The target is the RNA 2',3'-cyclic phosphodiesterase from Lachnospiraceae, possibly one domain of it: MRLFIAICFDDNMLDSLAEIQDDLRRCGVKGSYTPRENLHMTLAFIGEYDDPEQVVEVMQKVPLRSFSVKLSGYRPFRDMFFAEFEENESLKEYVKRLRKALLDEEISFDRKKFMPHVTLIRRADCTKGKAFLPEFQESDAMRVNGISLMKSEQGRHGMVYTEIGYVRAL

The starting design is a 75-residue minibinder: GLTPEEKKEAIKELEEIEPKVQAEFDALIAALKADGSPLSLRLAKLASARWLYIAFLFSLQIAKLAPKSDYAYYH

The predicted pose of the binder on its target:
């Protein structure tokens, strides 16, 4: 199974993310817009792994206290657009402990520096639209009360993400 | 066509230039906001919107040079 650990969003945050996508679409930005059901923040990308129950057990061993996440804007990266978040020490510390726990259990994952983001558009091209990109509008913070283990599969019409584990905050 | 080593060097140069241009736009936007007139505030918004477009042009050029394996990180 192709696995990753993520924060999934409530309807209010999904609406805020969709508003950014709609603004970009109205400015003529072409690309593959992430479907609402696929919008997430990856905490650890594991990739191919054959024991999802072990991963959930590791997640359960890492204490999670609730914290809030708040959008700070969006930016391009490569041929993508990312939503970004305000600096968040609780999130950084949790991800550090989570990744250490995965290492201690010898579960391989992408070790690049954690950069909190949500991928809004892949294979983006804004050169055939307006020569200006829209202003980010402030939105409400979301309380994070748990984290999900996600399975990633190629479906007929793009990537399909399925939650196969969930760990609540204390 | 560029060699893999030339592509890496071009990416490094783009990544070094982009924050310098960002800093110039940030300074302009800050000065316009500090002036605070209705015209200056409108120009600050326009400069911000224009910078986002320019930042995308840097980003797109880097994507054309970068290996596809970098995308696995951003699921």
């Amino acid at each position: 199974m192709r696995l990753f650990i993520a924060i999934c969003f409530d309807d209010n945050m999904l609406d805020s993310l969709a508003e950014i996508q709609d603004d970009l679409r109205r400015c003529g930005v072409k690309g593959s817009y992430t479907p609402r059901e696929n919008l997430h923040m990856t905490l650890a990308f594991i990739g191919e792994y054959d024991d999802p129950e072990q991963v959930v057990e590791v997640m359960q061993k890492v204490p999670l206290r609730s914290f809030s996440v708040k959008l700070s804007g969006y930016r391009p990266f490569r041929d993508m657009f990312f939503a970004e978040f305000e600096e968040n020490e609780s999130l950084k510390e949790y991800v550090k402990r989570l990744r250490k726990a995965l290492l201690d259990e010898e579960i391989s994952f992408d070790r690049k520096k954690f950069m909190p983001h949500v991928t809004l558009i892949r294979r983006a091209d804004c050169t055939k639209g307006k020569a200006f990109l829209p202003e980010f509008q402030e939105s409400d913070a979301m309380r994070v009360n748990g984290i999900s283990l996600m399975k990633s599969e190629q479906g007929r019409h793009g990537m399909v993400y399925t939650e196969i584990g969930y760990v609540r905050a204390l | 066509g560029l060699t893999p080593e030339e592509k890496k060097e071009a990416i490094k140069e783009l990544e070094e230039i982009e924050p310098k241009v960002q800093a110039e736009f940030d300074a302009l936007i800050a000065a316009l906001k500090a002036d605070g007139s209705p015209l200056s505030l409108r120009l600050a918004k326009l400069a911000s919107a224009r910078w986002l477009y320019i930042a995308f042009l840097f980003s797109l050029q880097i994507a054309k040079l970068a290996p596809k394996s970098d995308y696995a990180y951003y699921h």

The site combines strands and loops. The binder's second helix lies across a largely nonpolar surface that includes target Tyr74, Pro76, Phe81, Phe132 and Leu133, and continues past target Arg78 and Asp79. The binder's tail places Tyr74 against a neighbouring patch around target Phe77, Met80 and Phe82. Nothing here is measured: all structures and effects on binding are computed.

Step 1 changes alanine 49 to tryptophan, and predicted affinity decreases sharply. Binder Ala49, on the second helix, rests against target Phe132, close enough for its backbone to hydrogen bond with that of target Leu133. The variant cannot be placed reliably on the target. Probably an indole ring is too large for a spot where two main chains meet. The starting design remains the current lead.

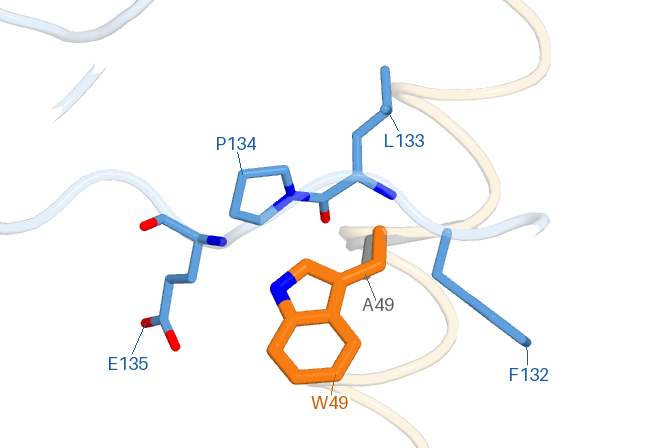
Alanine 49 to tryptophan, laid onto the earlier pose near target Phe132 and Leu133, with the old side chain gray, the new one orange and target residues blue. Only one of the repeated predictions is pictured each time, with dashes for its possible hydrogen bonds; the text goes by what most predictions agree on, which may be fewer bonds.

Step 2 combines alanine 49 to serine with arginine 50 to glutamate. The pair is predicted to be very damaging. In the current lead, both binder residues touch target Phe132, and Arg50 also hydrogen bonds to the backbone of target Ala131. Glutamate reverses the charge and cannot donate such a bond, which may matter. With no dependable structure for the variant, however, this step does not separate the two edits.

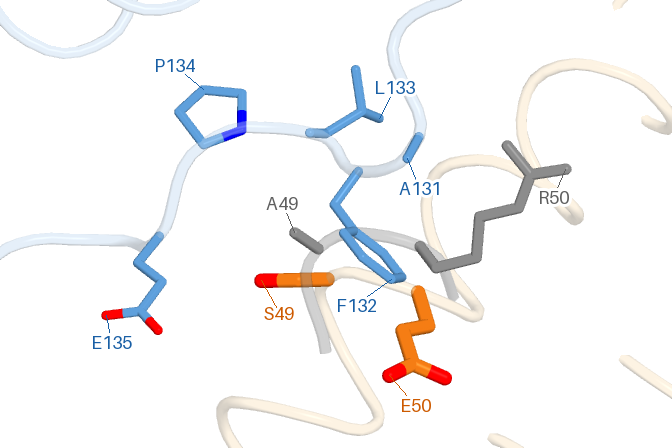
Alanine 49 to serine and arginine 50 to glutamate, beside target Ala131, Phe132 and Leu133.

In step 3, leucine 60 to asparagine leaves computed binding about the same. Binder Leu60, further along the second helix, only grazes target Arg78, Asp79, Ala124 and Thr127, and asparagine keeps similarly faint contact with all but Thr127. A side chain so lightly engaged presumably has little packing to lose by becoming polar. The edit is not kept.

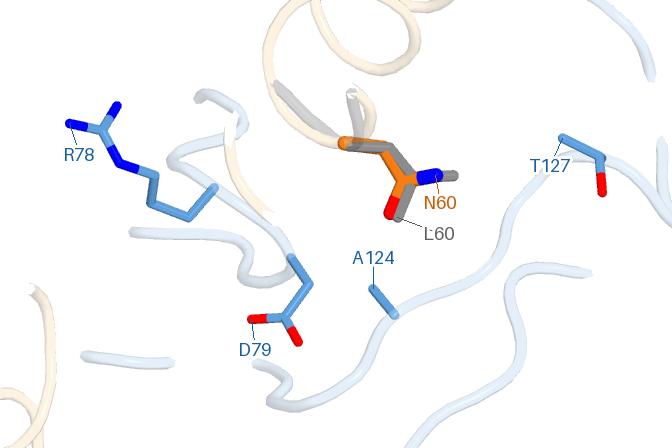
Leucine 60 to asparagine, with target Arg78, Asp79, Ala124 and Thr127.

Step 4 makes two edits, phenylalanine 56 to isoleucine and serine 59 to tyrosine, and the variant underperforms badly in silico. Binder Phe56 sits among target Pro76, Phe81 and the loop from Ala124 to Cys126. One helical turn away, binder Ser59 hydrogen bonds to the backbone of target Phe77 and Arg78. No convincing complex emerges after the edits. Isoleucine may underfill the first site, tyrosine may crowd the second, or both.

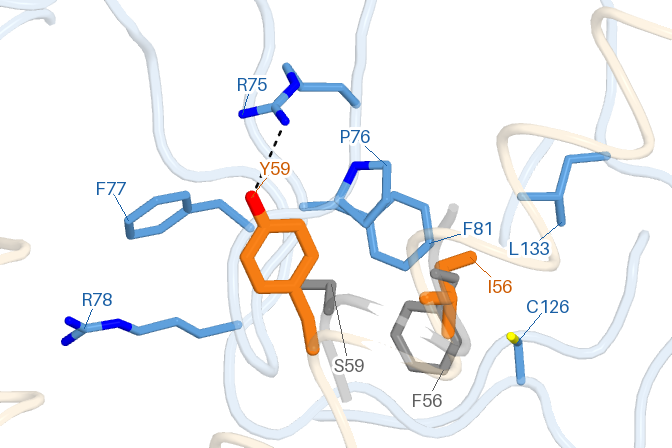
Phenylalanine 56 to isoleucine and serine 59 to tyrosine, near target Pro76, Phe77, Arg78 and Phe81.

Step 5 tests phenylalanine 56 to aspartate alone, and computed binding goes down steeply. Where the ring fitted against target Pro76 and Phe81 there is now a short, charged side chain, and the binder's placement becomes uncertain. The likely cost is twofold: nonpolar packing disappears, and a carboxylate would have to give up water to enter the same space.

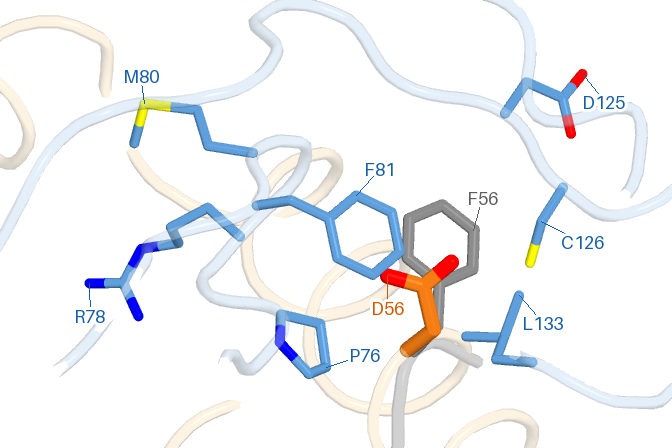
Phenylalanine 56 to aspartate, laid onto the earlier pose among target Pro76, Phe81, Cys126 and Leu133.

Step 6, histidine 75 to glutamate, is predicted to be tolerated, with no real gain. His75 ends the binder's tail and only brushes the target around Arg2, His40 and Phe45. Glutamate forms a salt bridge with target Arg2, and its backbone hydrogen bonds to target His40. At a chain end, such bonds may only just repay the loss of hydration and mobility. The current lead keeps its histidine.

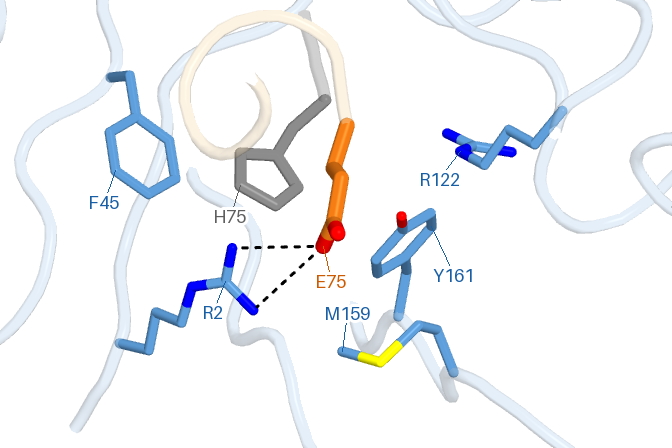
Histidine 75 to glutamate, with target Arg2, Phe45 and Arg122.

Step 7 changes serine 59 to glutamate. Predicted affinity increases greatly, and this variant becomes the current lead. Like serine, binder Glu59 lies against target Pro76, Phe77 and Arg78 and hydrogen bonds to the Arg78 backbone. It gives up the bond to the Phe77 backbone but adds a salt bridge with Arg78. Glutamate appears to suit the spot because it can follow the target's surface and present a negative charge to the arginine, all from a firm helical support.

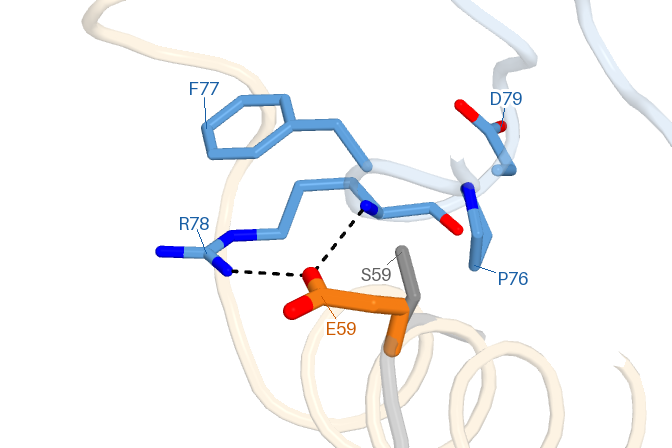
Serine 59 to glutamate, beside target Pro76, Phe77 and Arg78.

With glutamate 15 to leucine, step 8 leaves predicted affinity essentially unchanged. Binder Glu15 reaches from the first helix to form its own salt bridge with target Arg78, whereas leucine hardly meets that residue. This bridge seems dispensable, perhaps because binder Glu59 already pairs with the same arginine. Glu15 stays in the current lead.

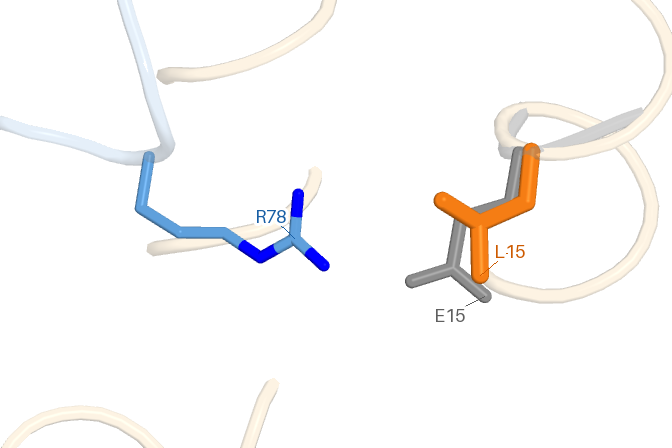
Glutamate 15 to leucine, with target Arg78.

Step 9 pairs isoleucine 17 to glutamate with alanine 49 to serine. Together they are predicted to boost binding, and both are carried forward. Binder position 17, on the first helix, has no lasting target contact before or after. Binder Ser49 preserves alanine's contact with target Phe132 and its main-chain bond to target Leu133, while the hydroxyl adds a hydrogen bond to the Leu133 backbone. Nearby, binder Leu46 gains contact with target Phe132 and binder Phe56 with target Leu133, while binder Tyr53 leaves target Cys126.

The added hydrogen bond is a plausible explanation, though neither edit is tested alone. Since Ser49 is accommodated here, suspicion for step 2 shifts toward Glu50, with the caution that the surrounding sequence differs.

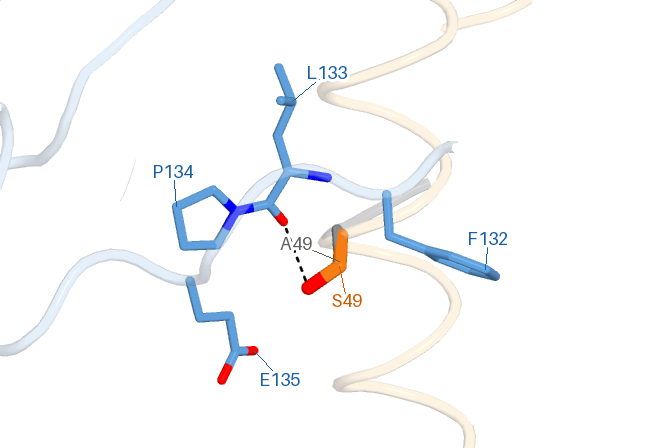
Alanine 49 to serine, against target Phe132, Leu133, Pro134 and Glu135.

Step 10 brings phenylalanine 56 to valine, tyrosine 71 to glutamate and histidine 75 to asparagine. Computed binding goes down by a wide margin. Binder Val56 still touches target Pro76, Phe81 and Cys126 but no longer reaches Ala124, Asp125 or Leu133. On the binder's third helix, Glu71 loses the tyrosine's packing against target Arg78 and Met80. The main-chain bond from binder Ser49 to target Leu133 also goes, as does the bond from binder Arg50 to target Ala131.

In exchange, binder Asn75 hydrogen bonds with target His40 and Arg122, and binder Glu18 and Glu59 form salt bridges with target Arg75. These polar gains apparently cannot offset the losses, although no single edit can be blamed.

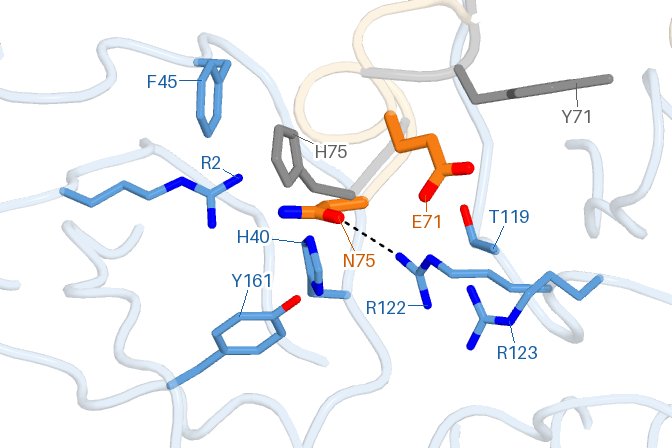
Histidine 75 to asparagine and tyrosine 71 to glutamate, with target Arg2, His40, Phe45 and Arg122.

Step 11 changes leucine 52 to phenylalanine, phenylalanine 56 to leucine and histidine 75 to methionine, a set predicted to diminish binding severely. In the current lead, binder Leu52 nestles against target Tyr74 and Leu133, binder Phe56 fills the adjoining site, and binder His75 leans on target Phe45. The variant has no trustworthy bound arrangement to inspect. Exchanging leucine and phenylalanine preserves the helix's overall hydrophobicity, so shape may be the problem, though the tail edit could contribute.

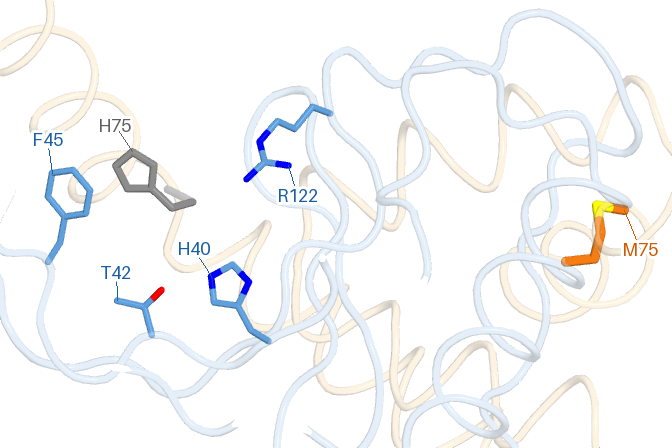
Histidine 75 to methionine, laid onto the earlier pose near target His40, Thr42, Phe45 and Arg122.

Step 12 is histidine 75 to arginine, which performs about as well in silico as the current lead and is not adopted. The binder's terminal residue trades its contact with target Phe45 for a salt bridge with target Asp79. Its neighbour Tyr74 loses a backbone hydrogen bond to target Arg122 and gains packing against target Met115. As in step 6, the tail seems able to change partners at little net cost.

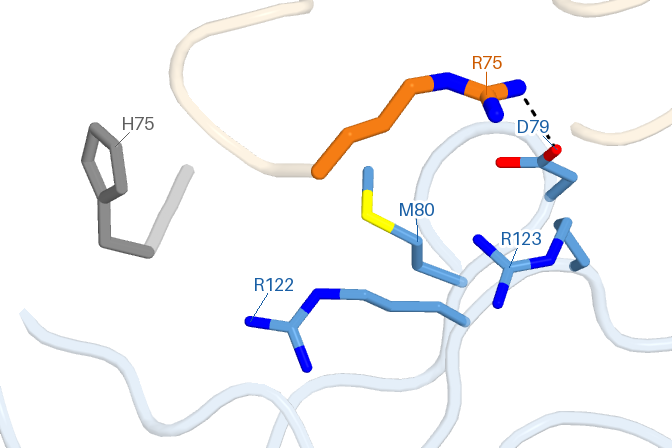
Histidine 75 to arginine, with the old binder laid onto the new pose near target Asp79, Met80 and Arg122.

In step 13, glutamate 59 to serine comes with histidine 75 to glutamine, and predicted affinity decreases drastically. Serine cannot make the salt bridge to target Arg78, and glutamine replaces the ring that touched target Phe45. The resulting complex is too uncertain to show new contacts. Given step 7, the loss of binder Glu59 is the likelier cause, but glutamine is not tested separately.

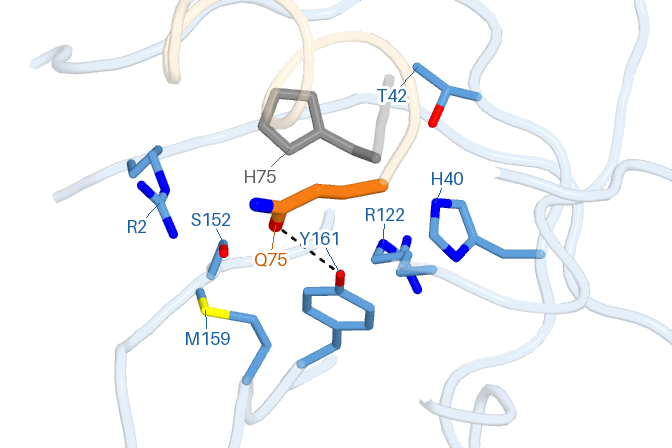
Histidine 75 to glutamine, with target Arg2, His40, Thr42 and Arg122.

Step 14, glutamate 59 to aspartate, is predicted to be highly damaging. Yet binder Asp59 retains the packing against target Pro76, Phe77 and Arg78, along with the hydrogen bond and salt bridge to Arg78. The local contacts therefore do not explain the drop. Elsewhere, binder Tyr53 and Phe56 both lose target Leu133, and Tyr53 picks up target Cys126. One possibility is that a side chain shorter by one methylene keeps its partners only by disturbing the fit further along the helix.

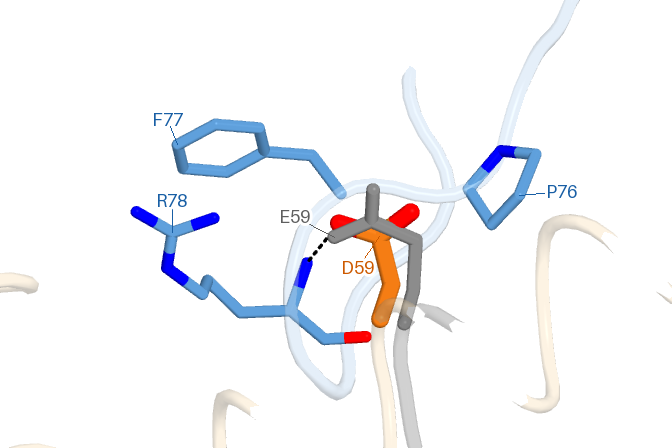
Glutamate 59 to aspartate, beside target Pro76, Phe77 and Arg78.

Step 15 joins tyrosine 73 to glutamate with histidine 75 to glutamine. This variant strongly underperforms the current lead in silico. Binder Tyr73 has no stable target contact in the current lead, whereas Glu73 forms a salt bridge with target Arg122, touches target Met159 and hydrogen bonds to target Tyr161. Binder Gln75 lets go of target Phe45. The whole binder also shifts, taking its Leu46 and Arg50 off target Phe132 and its Tyr53 off target Leu133. The tail's new contacts may come at the expense of more valuable helix packing.

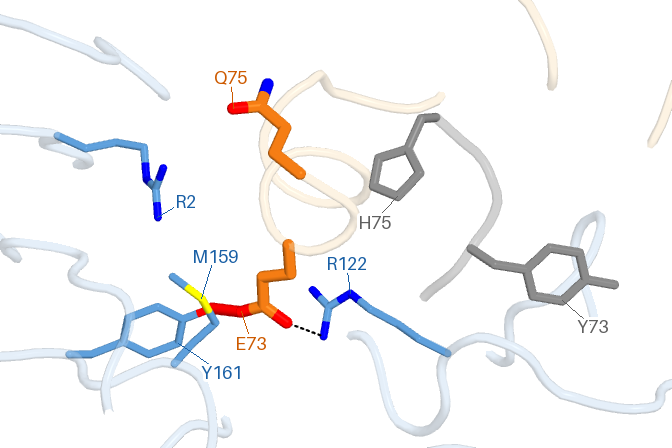
Histidine 75 to glutamine and tyrosine 73 to glutamate, with the old binder laid onto the new pose near target Arg122, Met159 and Tyr161.

Step 16 changes proline 19 to glycine, serine 48 to lysine and leucine 57 to glutamine. Computed binding goes up, and all three edits enter the current lead. Binder positions 19 and 48 make no persistent target contact in either form, and Gln57 merely skims target Cys126. The gains appear at unedited residues: binder Lys45 and Lys68 form salt bridges with target Glu135 and Asp79, respectively, and binder Arg50 settles against target Ala131. The effect is probably indirect, perhaps through how the first two helices sit together, and cannot be assigned to one edit.

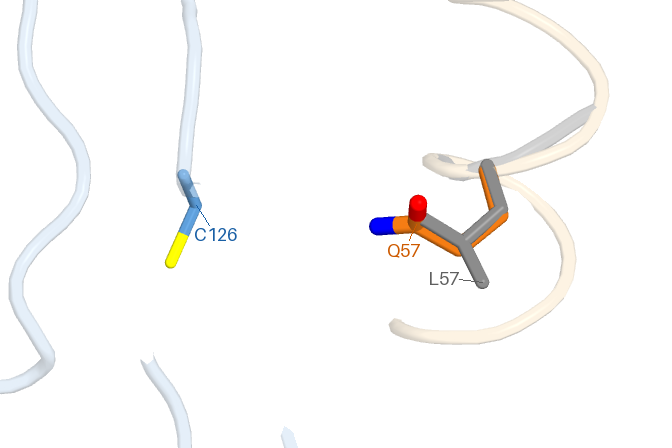
Leucine 57 to glutamine, with target Cys126.

The best design overall carries Glu17, Gly19, Lys48, Ser49, Gln57 and Glu59, and far outperforms the start in silico, with a confidently predicted interface: GLTPEEKKEAIKELEEEEGKVQAEFDALIAALKADGSPLSLRLAKLAKSRWLYIAFQFELQIAKLAPKSDYAYYH

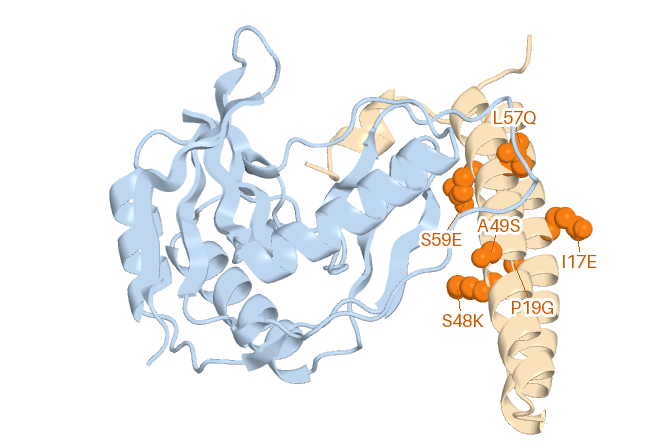
The whole final complex, with the target pale blue, the binder pale orange and the side chains that differ from the start as orange spheres.

For this target, the predictions favor a closely seated second helix. The clearest preference is glutamate at binder position 59, facing target Arg78, where both serine and aspartate fare far worse. Phenylalanine is favored at binder position 56, against target Pro76 and Phe81. Every variant lacking it falls far behind, although only aspartate is tested alone. Binder position 49 suits a small residue, serine or alanine, that lets the backbone approach target Leu133. Binder Arg50, Leu52 and Tyr71 look worth keeping on the evidence of combined edits, and the aromatic Tyr53 and Tyr74 on their modelled contacts alone.

The predictions allow more freedom at binder positions 15, 60 and 75, the last accepting either charge. They disfavor bulk at position 49, a carboxylate at 56, a shortened side chain at 59, and new polar contacts in the tail that come with a loosening of the helix from target Phe132 and Leu133.